# Mutating a minibinder against an Acinetobacter PrtN family protein

The target is a pyocin activator PrtN family protein from Acinetobacter.

Target sequence: MKQQNKSQMSTVMLLSWQFQAPAVKLEDILNDYLPNLSLVVANKMAKEQQLPFPVFKMIDSNKAPWMVSIFDLANHIDSRRQFASEDHEKVSS

Starting binder: SDEERARLARAFVAAMYRFAREFGREIREDEDADELEERMRARFREMRAEFAEEHPEYLEFIRSQ

Predicted structure:
């Protein structure tokens, strides 16, 4: 827990630098984090709460884009890194 | 050091939470989403600039990545 929180917090600083915002549009991160989903499918999954991270809208409007908090994106990234590290460790042992 | 980086990260996260709370109060449901995003980004860049002045090690951390 202590190490996970430290790693997430560092990732938050990096993402905040990269995106220059406290939250980013789902459509802006699709190619990097959900490369096999079209925007149409991703938006459907967002509405049905089926994405691997929480999403929200800043304004209650069907036209408003789905957003991902930098905190939740960082948590997702750090969780994926942890799984990859564990898999590498298992293979190389 | 890892402890210095952890302290920096905690301070930045606190600044992020303060920003989110303060900016969240300014959101109006009838405003344009594109204009809202631009305003959010501008205010966020200001917060980062203030943070970098208060914590010179922030830019050092960014460069080391």
């Amino acid at each position: 827990m202590k190490q996970q929180n430290k790693s997430q917090m560092s990732t938050v600083m990096l993402l905040s630098w990269q995106f220059q915002a406290p939250a980013v549009k789902l459509e802006d991160i699709l190619n990097d984090y959900l490369p096999n989903l079209s925007l149409v499918v991703a938006n459907k999954m967002a509405k049905e709460q089926q994405l691997p991270f929480p999403v929200f809208k800043m304004i209650d409007s069907n036209k408003a884009p789905w957003m991902v908090s930098i905190f939740d994106l960082a948590n997702h990234i750090d969780s994926r890194r942890q799984f990859a590290s564990e898999d590498h460790e298992k293979v190389s042992s | 050091s890892d402890e210095e980086r952890a302290r920096l990260a905690r301070a930045f996260v606190a600044a992020m939470y303060r920003f989110a709370r303060e900016f969240g109060r300014e959101i109006r449901e009838d405003e344009d989403a594109d204009e809202l995003e631009e305003r959010m980004r501008a205010r966020f860049r200001e917060m980062r600039a203030e943070f970098a002045e208060e914590h010179p090690e922030y830019l050092e951390f960014i460069r080391s990545q």

All structures and binding changes here are a computer model's predictions, not measurements.

## 1. F44S

In the starting design, our first lead, binder Phe44 on helix 2 rests against target Ser16, Gln20, Ala21 and Pro22. What does serine do here?

Result: Predicted binding is sharply reduced, and the variant cannot be placed reliably on the target. Serine is probably too small to fill the ring's space.

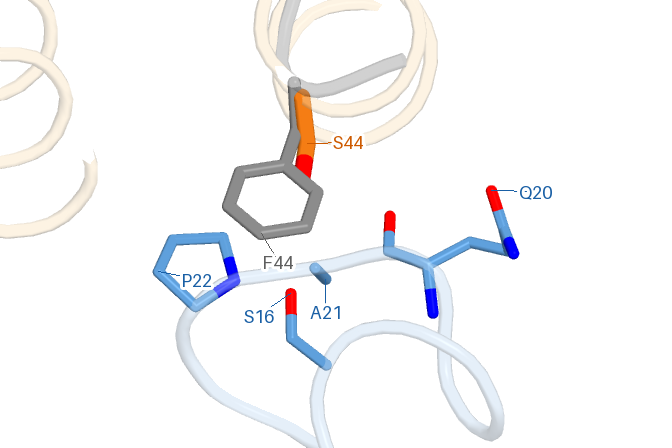
F44S by target Ser16, Gln20, Ala21 and Pro22, with the old side chain gray, the new orange and the target's residues blue. Each close-up shows one of several predicted models, with close polar atoms joined by dashes; the text counts only contacts that most of the models share.

## 2. R41K/F61L

Binder Arg41 on helix 2 hydrogen-bonds to the target's Phe19 backbone and touches its Ala21. Binder Phe61 on helix 3 covers target Ser10, Met13 and Leu14. How do two conservative mutations fare?

Result: The variant scores far below the current lead, with no dependable binding mode. Lysine may miss the hydrogen bond, or leucine may cover too little surface.

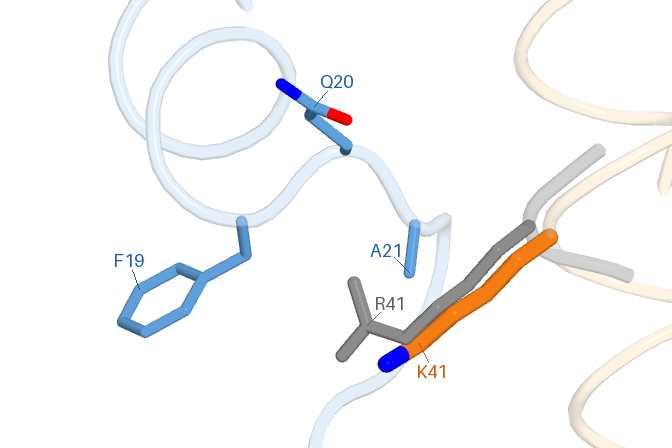
R41K with target Phe19, Gln20 and Ala21.

## 3. F12V/E37A

Binder Phe12 on helix 1 meets target Val12, Met13 and Ser16. Binder Glu37 on helix 2 forms a salt bridge with target Lys25, near the like-charged target Asp28. What if both shrink?

Result: The predicted effect is strongly negative, and the binder's position becomes uncertain. Losing the ring, the salt bridge or both could be responsible.

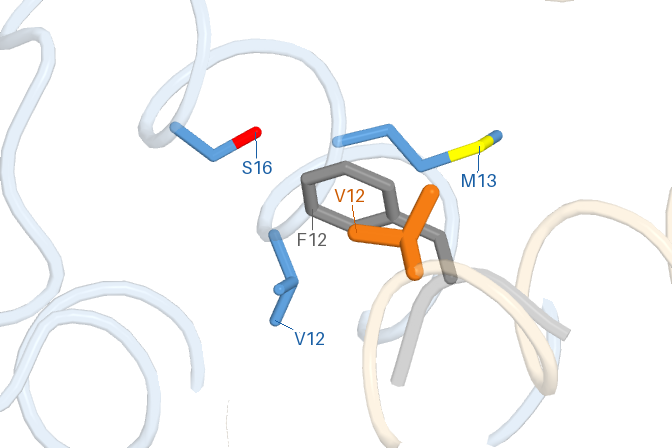
F12V with target Val12, Met13 and Ser16.

## 4. F44L/R45K

Binder Phe44 lies against target Ser16 and Gln20 through Pro22, while its neighbor Arg45 hydrogen-bonds to that same Gln20. What happens with leucine and lysine?

Result: The pair underperforms badly in silico, leaving no trustworthy contacts to inspect. Hydrophobicity alone may not suffice at position 44, though R45K could share the blame.

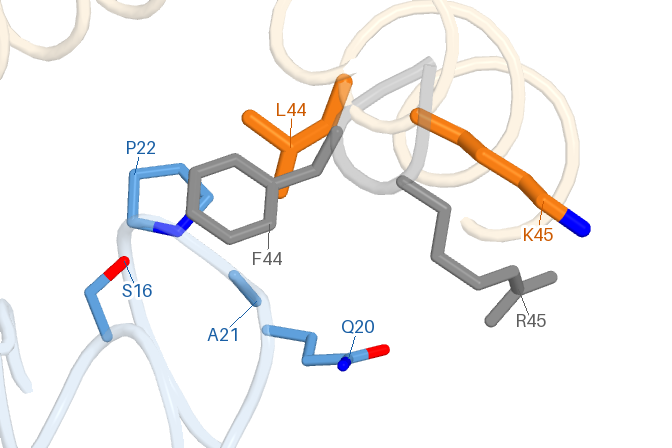
F44L/R45K with target Ser16, Gln20, Ala21 and Pro22.

## 5. F44E

What if glutamate replaces binder Phe44 among target Ser16, Gln20, Ala21 and Pro22?

Result: This is predicted to diminish binding greatly, and no convincing complex emerges. As with serine, the missing ring is a likely cause, and burying a charge may add to the cost.

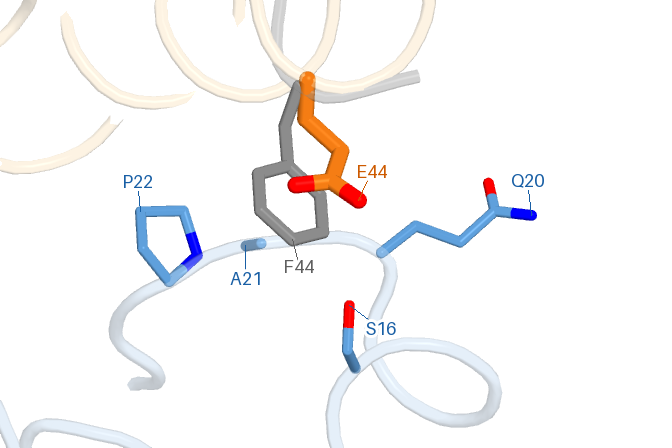
F44E with target Ser16, Gln20, Ala21 and Pro22.

## 6. R41M

Binder Arg41 reaches the target's Ala21 and Phe19 backbone. How does methionine, long but uncharged, compare?

Result: It scores far below the current lead, and its placement is unresolved. Methionine's side chain cannot donate a hydrogen bond. Together with variant 2, this suggests a need for arginine's guanidinium group.

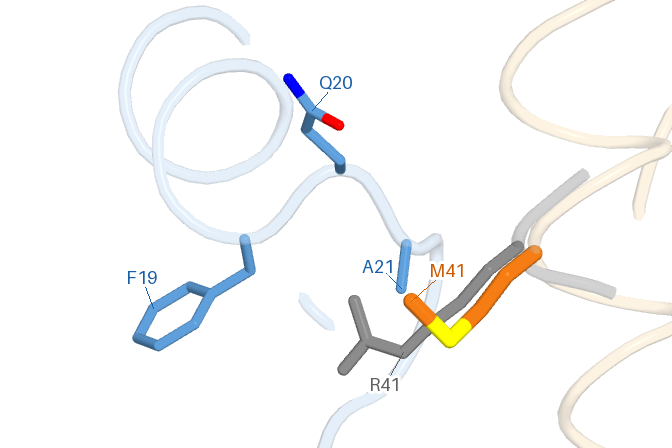
R41M with target Phe19, Gln20 and Ala21.

## 7. A33G/F61Y

Binder Ala33 on helix 2 grazes target Ile59 and Pro65, and binder Phe61 sits on target Ser10, Met13 and Leu14. What follows from removing a methyl and adding a hydroxyl?

Result: Predicted binding is heavily reduced, without a well-defined interface. Glycine may loosen the helix, or the hydroxyl may fit poorly on a largely nonpolar patch.

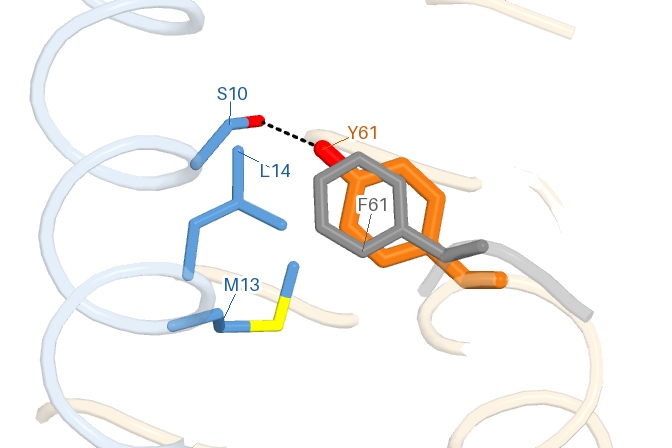
F61Y with target Ser10, Met13 and Leu14.

## 8. D2N/L8E

On binder helix 1, Asp2 brushes target Lys6 and Leu8 leans on target Met13. What does moving the negative charge do?

Result: The variant underperforms by a wide margin in silico and finds no reliable orientation. Glutamate probably suits Met13 poorly, although lost attraction to Lys6 may also matter.

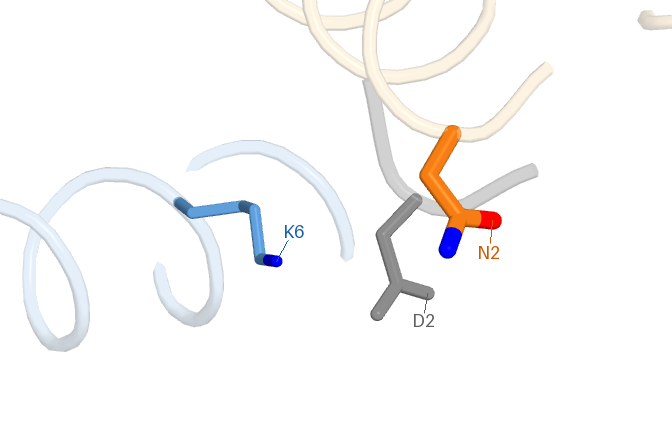
D2N with target Lys6, the variant overlaid on the earlier design's pose.

## 9. E37I

The current lead is still the starting design, whose Glu37 pairs with target Lys25 close to target Asp28. What is the effect of isoleucine?

Result: The mutation is predicted to boost binding, and this variant becomes the current lead. Ile37 contacts target Lys25, Pro65 and Met67. Nonpolar packing and relief from Asp28's repulsion apparently outweigh the salt bridge.

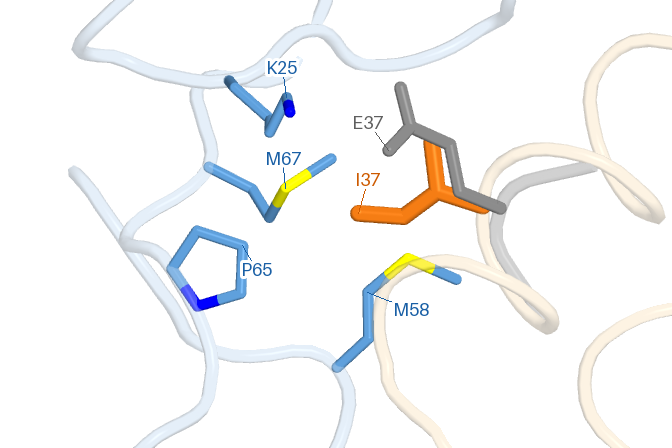
E37I with target Lys25, Met58, Pro65 and Met67.

## 10. F12I

Binder Phe12 spans target Val12, Met13 and Ser16. How does isoleucine fare here?

Result: It scores far below the current lead. Ile12 keeps only Met13, while binder Met16 and Tyr58 pick up target Ser16. The ring's breadth seems hard to replace, consistent with variant 3.

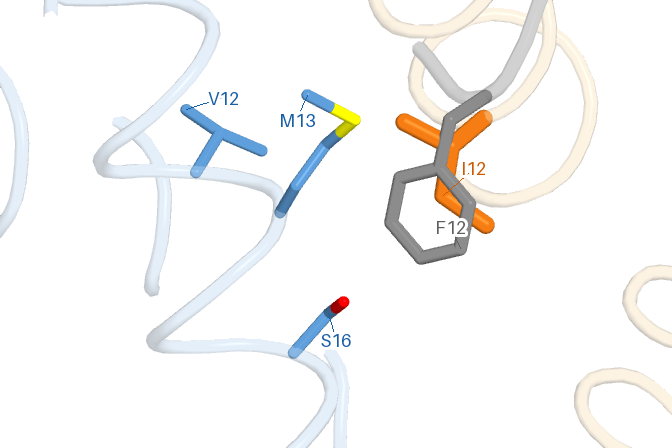
F12I with target Val12, Met13 and Ser16.

## 11. F19D/L59A

Binder Phe19 on helix 1 touches target Pro22, and binder Leu59 on helix 3 meets target Trp17. What do aspartate and alanine do?

Result: The predicted effect is large and negative. Neither new residue keeps a consistent contact. Binder Met40 gains target Ala23, but binder Arg45 releases target Gln20, and binder Arg48 loses its hydrogen bond to the target's Trp17 backbone. Lost hydrophobic packing at either site could be the cause.

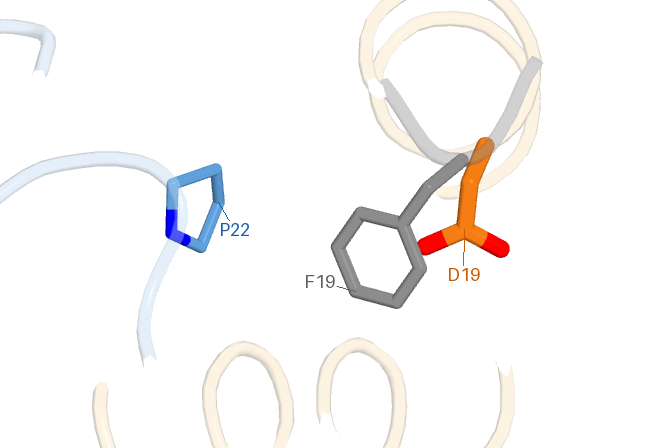
F19D with target Pro22.

## 12. R5T/A33P

Binder Arg5 on helix 1 skims target Ser10, and binder Ala33 now rests on target Ala64. What happens with threonine and proline?

Result: Predicted binding is improved, and both mutations are carried forward. Thr5 only grazes target Ser10 and Met13, whereas Pro33 nestles against target Ile59, Lys63 and Ala64. Binder Arg45 loses its hydrogen bond to target Gln20. Proline, often tolerated near a helix's start, may fit this target loop better, but neither mutation is tested alone.

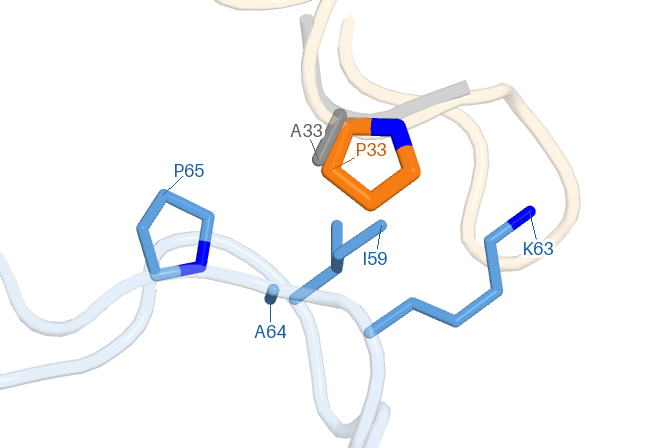
A33P with target Ile59, Lys63, Ala64 and Pro65.

## 13. V13N

Binder Val13 on helix 1 contacts target Met9 and Phe71. What does polar asparagine change?

Result: Predicted binding is essentially unchanged, so the current lead stays. Asn13 keeps only Phe71, binder Tyr58 leaves target Trp17, and binder Asp2 gains a salt bridge with target Lys6. These shifts may cancel out.

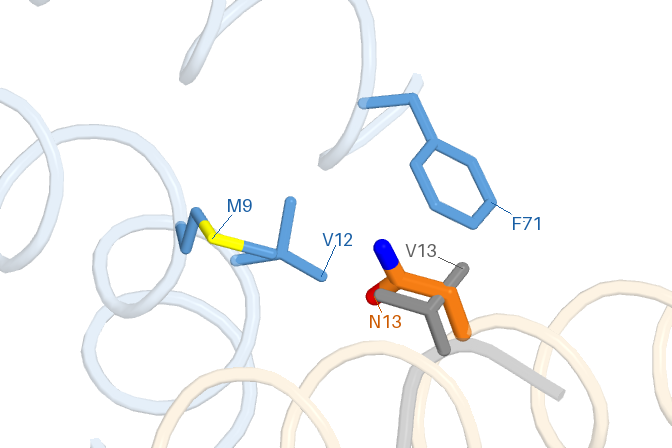
V13N with target Met9, Val12 and Phe71.

## 14. R48L

Binder Arg48 on helix 2 lies along target Trp17 and Gln20, hydrogen-bonding to the tryptophan's backbone. How does leucine compare?

Result: The variant outperforms the current lead in silico and replaces it. Leu48 retains only Gln20, so local contacts do not explain the gain. Elsewhere, binder Tyr58 hydrogen-bonds to the target's Met13 backbone and binder Asp2 pairs with target Lys6. These may help, though that salt bridge also appears in variant 13 without net benefit.

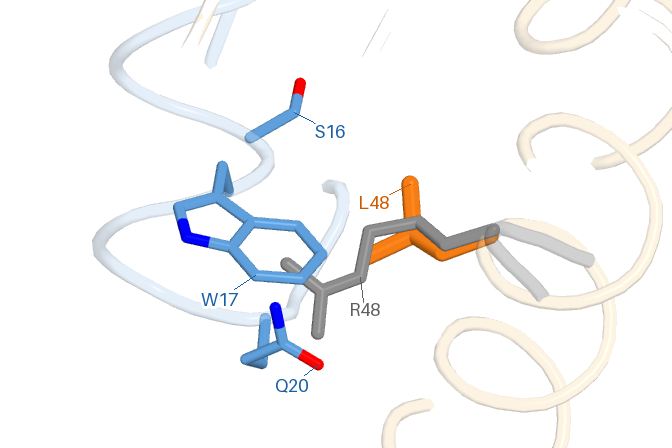
R48L with target Ser16, Trp17 and Gln20.

## 15. L8F

Binder Leu8 sits against target Met13. What does an aromatic ring do there?

Result: The variant scores about level with the current lead and is not kept. Phe8 also meets just Met13, so its extra bulk seems to add little.

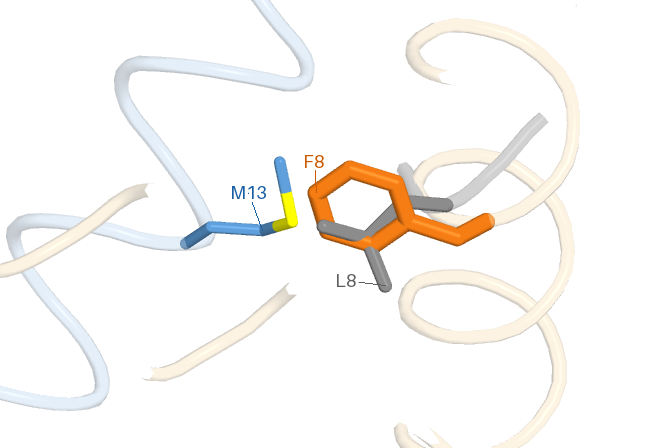
L8F with target Met13.

## 16. R45F

Binder Arg45 still touches target Gln20. What if it becomes phenylalanine?

Result: The predicted effect is roughly neutral, and arginine stays. Phe45 hardly reaches Gln20, suggesting that this contact contributes little.

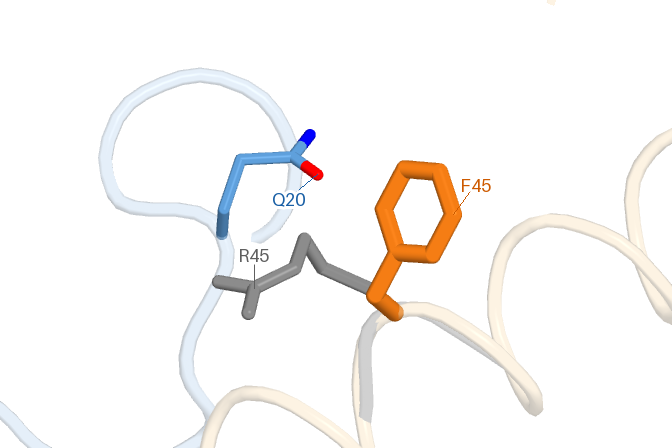
R45F with target Gln20.

## 17. L36E

Binder Leu36 on helix 2 adjoins target Met58. How does glutamate fare?

Result: Predicted binding is about the same, and the current lead stands. Glu36 contacts target Met58 and Ile59, perhaps through its nonpolar stem. Binder Ile37 replaces binder Phe23 against Met58, and binder Pro33 loses target Lys63.

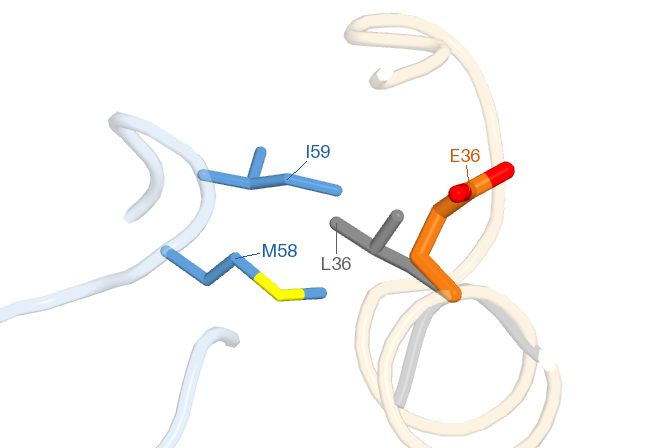
L36E with target Met58 and Ile59.

## What the target wants

The best design carries R5T/A33P/E37I/R48L and scores far above the start in predicted binding, with a confidently modelled interface.

Final binder: SDEETARLARAFVAAMYRFAREFGREIREDEDPDELIERMRARFREMLAEFAEEHPEYLEFIRSQ

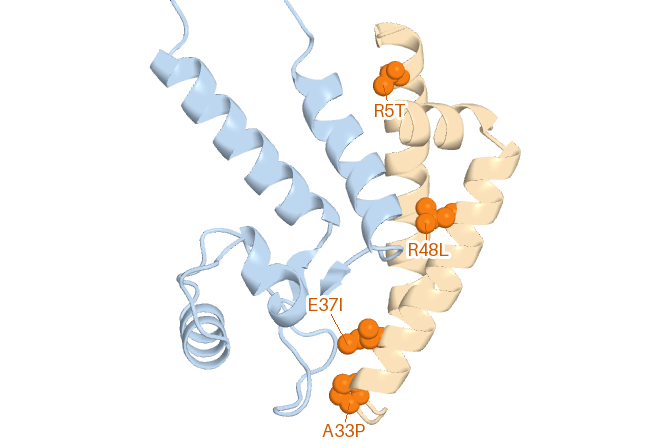
The final complex, with the target pale blue, the binder pale orange and side chains that differ from the start as orange spheres.

The predictions favor phenylalanine at binder position 12, over target Val12, Met13 and Ser16, and at 44, beside target Ala21 and Pro22. They also favor arginine at 41, hydrogen-bonded to the target's Phe19 backbone. Single mutations support each choice, whereas the case for hydrophobic residues at binder positions 8, 19, 59 and 61 rests on paired mutations.

Predicted gains come from isoleucine at binder position 37, against target Lys25, Pro65 and Met67, from leucine at 48, and from proline at 33 together with threonine at 5. A salt bridge or hydrogen bond is therefore not always worth keeping. Binder positions 13, 36 and 45 tolerate the replacements tried, as does 8 with phenylalanine. Above all, the predictions argue against giving up the rings at 12 and 44 or the arginine at 41.